# Shaping a minibinder around a helical tyrosine

A tyrosine, set on a helix among lysines and aliphatic side chains, marks this site on a pentapeptide repeat-containing protein from Nostoc sp. All structures and binding effects here are computed, and none has been tested experimentally.

Target sequence: MYLTVKSADSIFVSQQKISKQVADIKHLYLLKKSDKAHWDYLVLRNLSFIPDLSGADLSNKDISFRNLSRANLSNTNLRGANLSGSDLSYTNLSGADLMGANLLAANLTGAILTGADLTPLEIVNGRIVSFSKTDLSHAKLVGATAEGIDFDRAILFQTIMPNGVTKRNYY

Starting binder, 65 residues: SDEDLEELIKPAMKYDGFTREEAEEIAKAIMGKDEKALNEALKKYPSTEEAKDFLKELLEIQLQK

Here is the predicted structure of the unmutated complex.
């Protein structure tokens, strides 16, 4: 029942929109104000520390070379953010606005990017969005907006692309 | 909770230069979703405009809960 599956997904998405998730302000305070080493230590030392940054406004912020693994970044505003070199493995980035974000050499292994907006900033305001050495292995981009993205420079291994097709391209 | 307050008080003291008494007032206003109390505290206590804007953003996030 092909329509039933899509209908169920649509209903599920509608119910989640009613139950809005918002960031834990204590986690957001630490992310924005602490140095990178302190934040990374918290993430590495305490496996039960799972940052909840959902819905936060991180636009144009420099969060490069940060350990954000496992974090909830769903529905975050990351427009123009510098995420280069950051560990975003196994993050929830569903619905995130990554328009014009710098993802150079970022680790997105296993990240959920369902419905995220990856539109290059180059298209919007003339700045270049970099995907060079971005690791998208096992990432899920179903329904993501990726028009204008040059995936040829990213690592694609077992990656579910925006159209739902799994890529095995190691180039 | 008292632990949640402390987790807000400590970074406010360390990173934004508030005294413990100032940070407690601010943390209670944010955790209590009290916009008026926060605005009054921010008028009383010296802080940068960036710090004030950020603390107001934290309150806005709390109001959405």
């Amino acid at each position: 029942m092909y329509l039933t599956v899509k209908s169920a997904d649509s209903i599920f998405v509608s119910q989640q929109k009613i139950s809005k998730q918002v960031a834990d302000i204590k986690h957001l305070y630490l992310l924005k104000k602490s140095d990178k080493a302190h934040w990374d230590y918290l993430v590495l030392r305490n496996l039960s520390f799972i940052p909840d940054l959902s819905g936060a406004d991180l636009s144009n912020k420099d969060i490069s070379f940060r350990n954000l693994s496992r974090a909830n970044l769903s529905n975050t505003n990351l427009r123009g953010a510098n995420l280069s070199g950051s560990d975003l493995s196994y993050t929830n980035l569903s619905g995130a606005d990554l328009m014009g974000a710098n993802l150079l050499a970022a680790n997105l292994t296993g990240a959920i990017l369902t419905g995220a907006d990856l539109t290059p900033l180059e298209i919007v305001n003339g700045r270049i969005v970099s995907f060079s050495k971005t690791d998208l292995s096992h990432a899920k981009l179903v329904g993501a907006t990726a028009e204008g993205i040059d995936f040829d420079r990213a690592i694609l291994f077992q990656t579910i692309m925006p159209n739902g097709v799994t890529k095995r391209n190691y180039y | 909770s008292d632990e949640d307050l402390e987790e807000l008080i400590k970074p406010a003291m360390k990173y934004d230069g508030f005294t413990r008494e100032e940070a407690e007032e601010i943390a209670k206003a944010i955790m209590g979703k009290d916009e008026k109390a926060l605005n009054e505290a921010l008028k009383k206590y010296p802080s940068t405009e960036e710090a004030k804007d950020f603390l107001k953003e934290l309150l806005e996030i709390q109001l959405q809960k």

The tyrosine is target Y29, and the binder approaches it with helices 1 and 4. Every mutation is in the binder. Each mutant is built from, and compared with, the current lead, the best design so far.

## The flanking lysines

Q: If we introduce D4->L, should we expect the binder to improve?

A: No, expect a decline. In helix 1, D4 packs against target K26 and forms a salt bridge with it. Leucine can offer neither charge nor hydrogen bonds, which may explain why the mutant has no reliable placement.

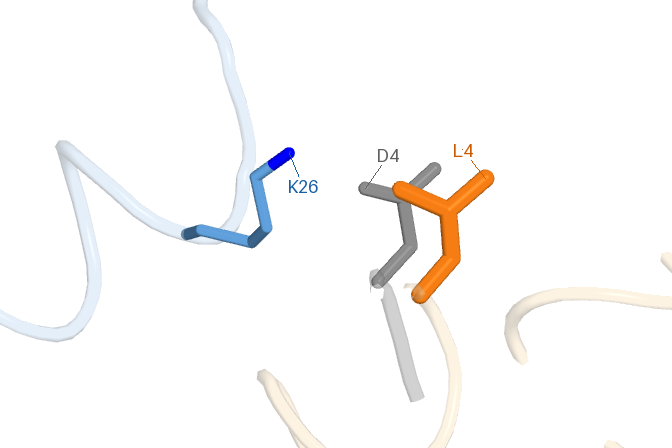
D4->L beside target K26, with the old side chain gray, the new one orange and target residues blue. Only one of the repeated predictions is pictured each time, with dashes for its possible hydrogen bonds; the text goes by what most predictions agree on, which may be fewer bonds.

Q: Would an E57->Q mutant lose grip on the target?

A: Yes, its predicted grip loosens. In helix 4, E57 forms a salt bridge with target K32. Glutamine keeps the shape without the charge, and the binding mode becomes uncertain, suggesting that the charge matters.

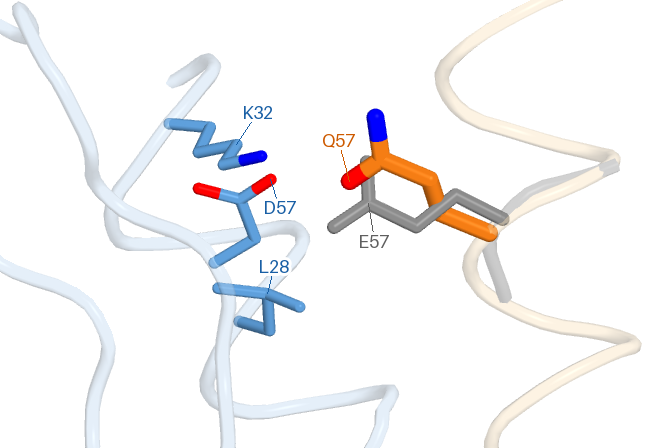
E57->Q laid onto the earlier pose, near target L28, K32 and D57.

## Along helix 1

Q: How should K14->E rank against the current lead?

A: Above it in predicted binding, so it becomes the lead. K14 has no steady contact, and E14 only grazes target H38. The binder shifts, however: its D4 leaves target K26 to hydrogen-bond with S19 and pack on V22, while its E7 stops packing on K26. An acid may suit this lysine-rich site, but the new contact alone explains little.

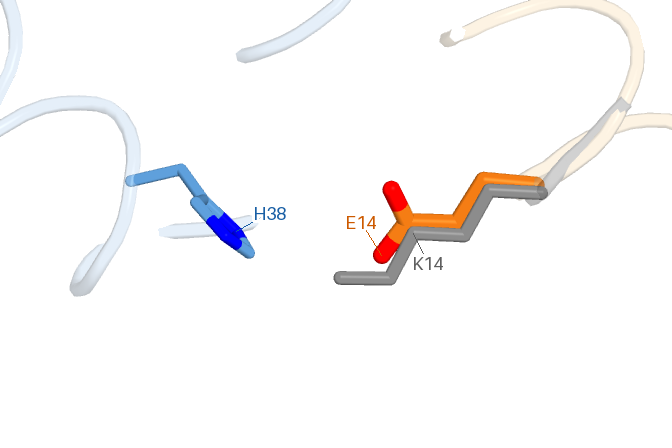
K14->E near target H38, with the old binder laid onto the new pose.

Q: Weaker or stronger: the binder with K10->L?

A: Much weaker, by prediction. K10 has no lasting contact with the target, yet the leucine mutant finds no dependable pose. The contacts leave this unexplained.

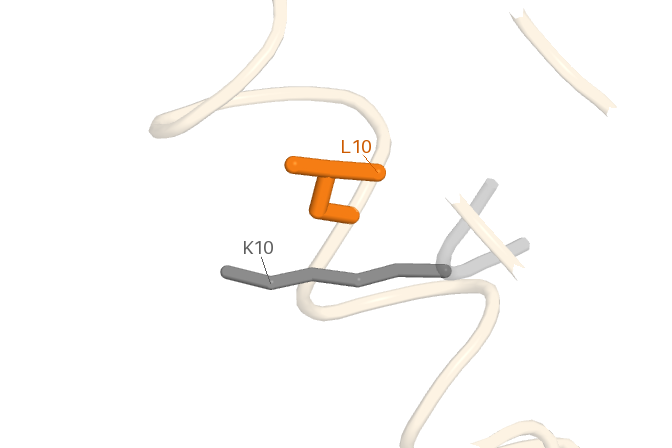
K10->L, with no target residue close enough to be drawn.

Q: Should E7->L go into an affinity-maturation round?

A: No; it is predicted to undermine binding severely. E7 packs on target I18 and forms a salt bridge with target K26. Leucine could supply packing but not the charge, a plausible reason the complex can no longer be modelled with confidence.

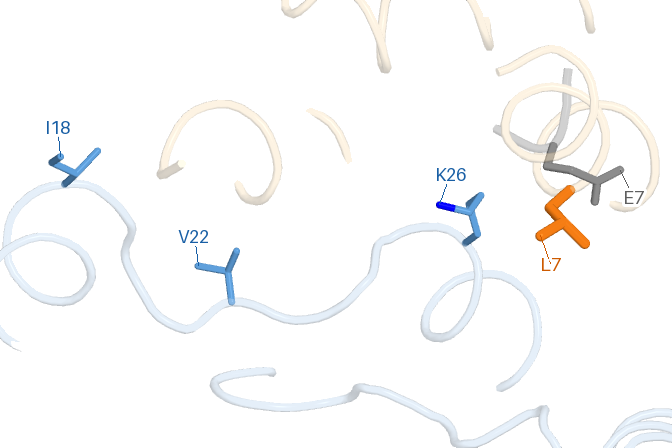
E7->L near target I18, V22 and K26.

## The helix 4 face

Q: How would Q62->H change the interaction?

A: It is expected to weaken it greatly. Q62 packs on target Q21 and I25 and hydrogen-bonds to Q21. The mutant has no trustworthy pose, perhaps because a rigid ring fits less easily here than a flexible amide.

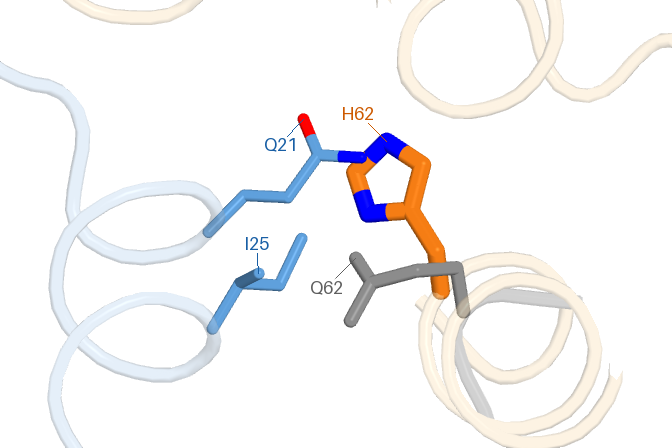
Q62->H laid onto the earlier pose, beside target Q21 and I25.

Q: If we introduce L55->Q and E57->R, should we expect improvement?

A: No, expect a steep decline. L55 only brushes target Y29, while E57 pairs with target K32, packs on target D57 and hydrogen-bonds to its backbone. No convincing pose remains. Arginine could repel K32, consistent with E57->Q, but the two mutations cannot be judged separately.

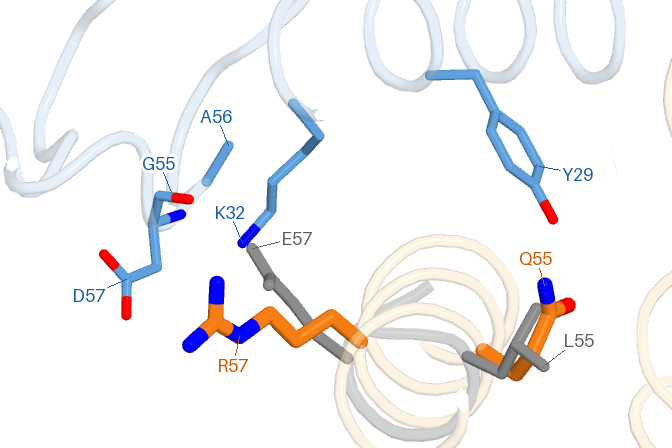
L55->Q and E57->R laid onto the earlier pose, near target Y29, K32 and D57.

## Around the tyrosine

Q: Would a mutant with K10->L and P11->L lose grip?

A: No, its predicted grip tightens greatly, and it becomes the lead. L10 packs on target F12, where K10 had no steady partner. P11 touched only target Y29, but L11 reaches F12, K26 and Y29. Binder E3 and E6 also gain packing on target V13, and binder E7 on F12.

The leucines plausibly give the aromatic ring a nonpolar bed, and removing proline may regularize helix 1. K10->L alone fares badly, so the gain needs P11->L, although that mutation is never tried alone.

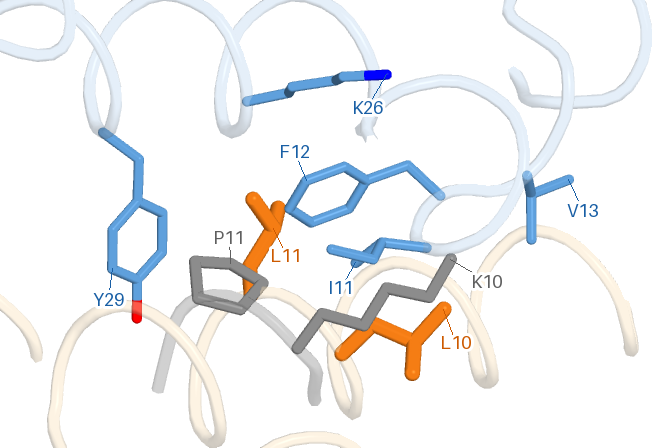
K10->L and P11->L near target F12, V13, K26 and Y29.

Q: Where should F54->L rank against the current lead?

A: About level in predicted binding, and it is not kept. F54 in helix 4 packs on target L28, Y29 and K32. Leucine retains the latter two, while binder Y15 gains a hydrogen bond to target H38. An aromatic ring seems optional here.

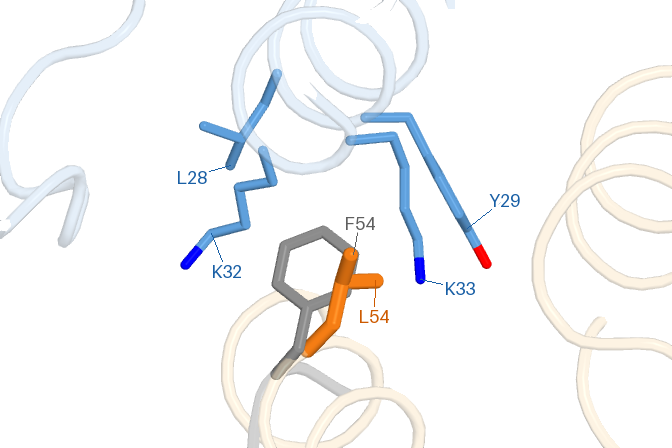
F54->L near target L28, Y29, K32 and K33.

Q: Weaker or stronger: the binder with E7->S?

A: Far weaker in the model. E7 now packs on target F12, V13, I18, V22 and K26, hydrogen-bonds to the V13 backbone and keeps its salt bridge with K26. Short, neutral serine probably cannot replace that network, and no credible pose emerges.

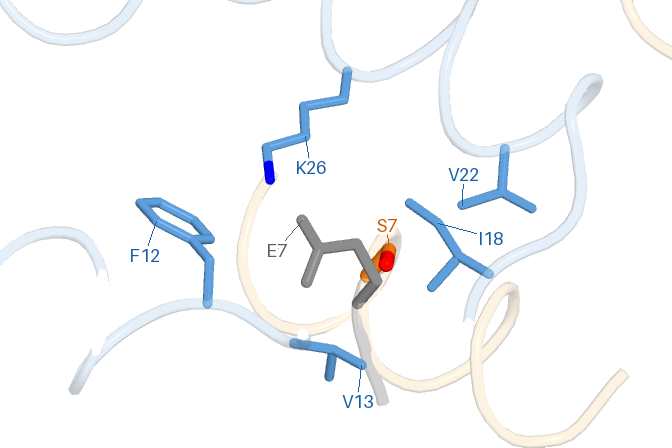
E7->S laid onto the earlier pose, near target F12, V13, I18, V22 and K26.

Q: Does A12->L belong in an affinity-maturation round?

A: No; predicted binding suffers badly. In helix 1, A12 scarcely meets target Y29, whereas leucine packs against it. But the binder moves: its E3 loses target V13 and K17, and its D4 trades the S19 backbone for target K26. The added bulk may lever helix 1 out of place.

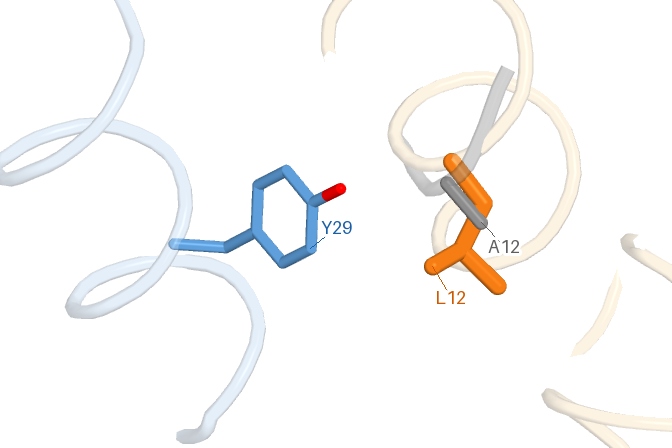
A12->L beside target Y29, with the old binder laid onto the new pose.

Q: What would L10->Q together with L58->A do to the interaction?

A: The pair is predicted to weaken it sharply. Q10 loses the packing of L10 on target F12, while A58 in helix 4 still touches target I25, as L58 did. The pose shifts, again costing binder E3 and D4 their holds on target V13, K17 and the S19 backbone. Both mutations remove nonpolar surface, so either could be responsible.

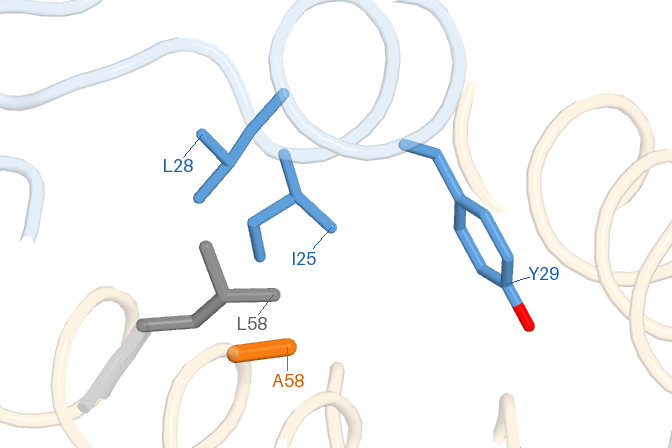
L58->A near target I25, L28 and Y29.

## The rim of the interface

Q: If we introduce E3->I, should we expect the binder to improve?

A: No, expect a large drop. Near the start of helix 1, E3 packs on target V13 and K17. With isoleucine, the binder has no well-defined placement. A flexible acid may suit the nearby lysine better, though E3 shows no salt bridge with it.

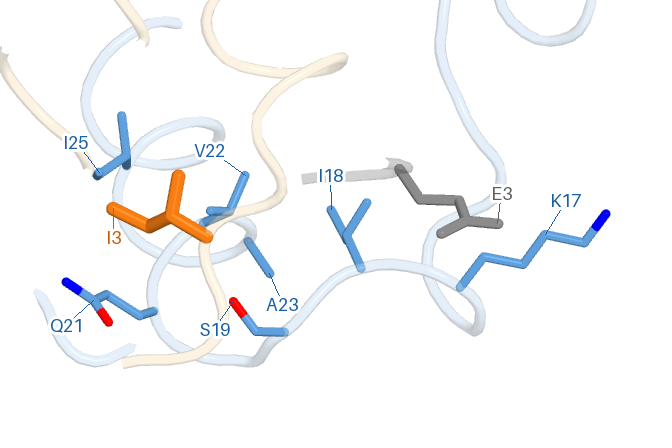
E3->I laid onto the earlier pose, near target K17, I18 and S19.

Q: Would the binder lose grip with K33->F?

A: No, its predicted grip tightens, making this the current lead. In this binder loop, both lysine and phenylalanine only skim target Q21, and binder Q62 loses its hydrogen bond to that residue. Shedding a positive charge might help, but the contacts do not explain the gain.

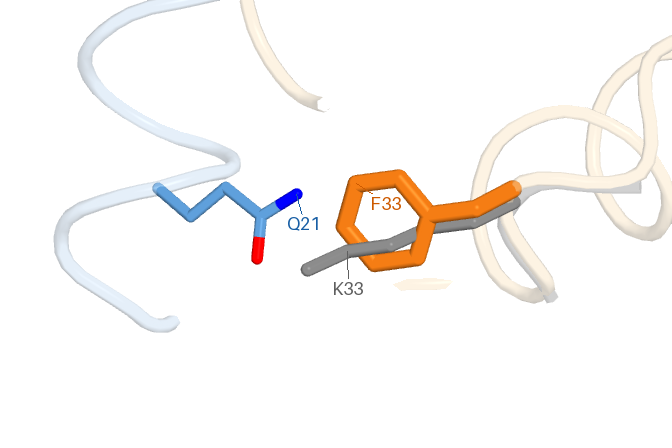
Binder K33->F beside target Q21.

Q: How should E7->D with L10->K rank against the current lead?

A: Far below it in predicted binding. D7 keeps its packing and salt bridge with target K26 but loses the contacts E7 makes with target F12, V13, I18 and V22. K10 also gives up the packing of L10 on F12, and the pose shifts. The salt bridge alone seems insufficient, although neither mutation is isolated.

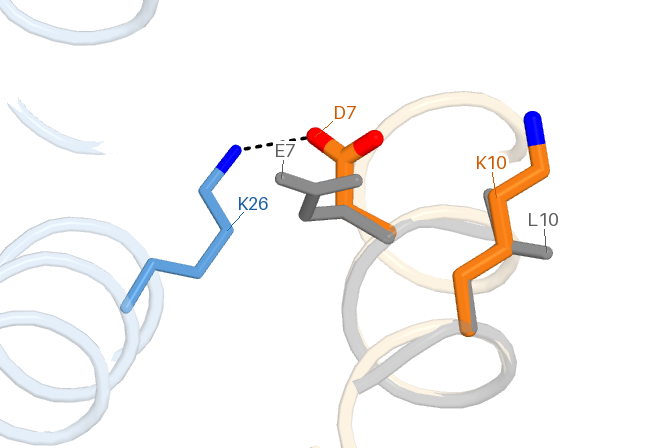
E7->D and L10->K near target K26, with the old binder laid onto the new pose.

Q: Weaker or stronger: the binder with E14->A?

A: Much weaker, as computed. E14 now packs on target F12, which alanine does not steadily reach. The binder slides, its E3 leaving target V13 and K17 for a salt bridge with target R45. Since lysine also ranks below glutamate here, both length and charge may count.

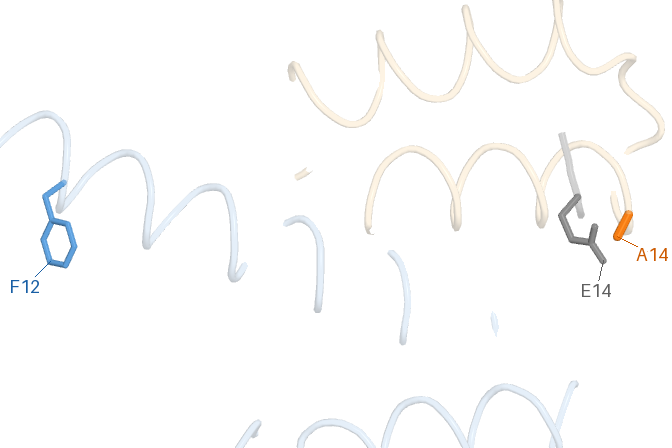
E14->A beside target F12.

## The whole interface

The best design carries K10->L, P11->L, K14->E and K33->F. It has a confidently modelled interface and is predicted to bind far better than the start.

Final binder: SDEDLEELILLAMEYDGFTREEAEEIAKAIMGFDEKALNEALKKYPSTEEAKDFLKELLEIQLQK

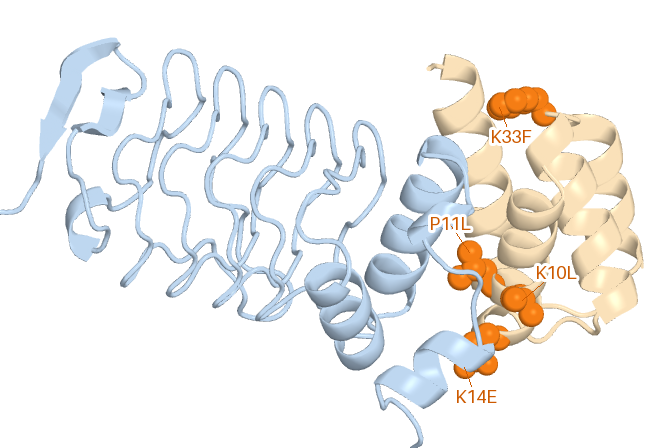
The final complex, with the target pale blue, the binder pale orange and the side chains that differ from the start as orange spheres.

The predictions favor a helix 1 that covers both target F12 and Y29. Binder L10 and L11 supply nonpolar packing as a pair, E14 rests against F12, and Y15 touches both rings while hydrogen-bonding to target D35 and H38. Binder position 12 does better small.

They also favor acids around that core: binder E3 by target K17, D4 at target S19, D16 at target K33 and E57 at target K32. Binder E7 appears to need both reach and charge to link the target's V13 backbone with K26.

On helix 4, the models accept phenylalanine or leucine at 54 and keep L58 and Q62 against target I25. They prefer phenylalanine to lysine at binder position 33, for unclear reasons. They argue against neutralizing or shortening the tested acids, adding bulk at binder position 12, or placing histidine at 62.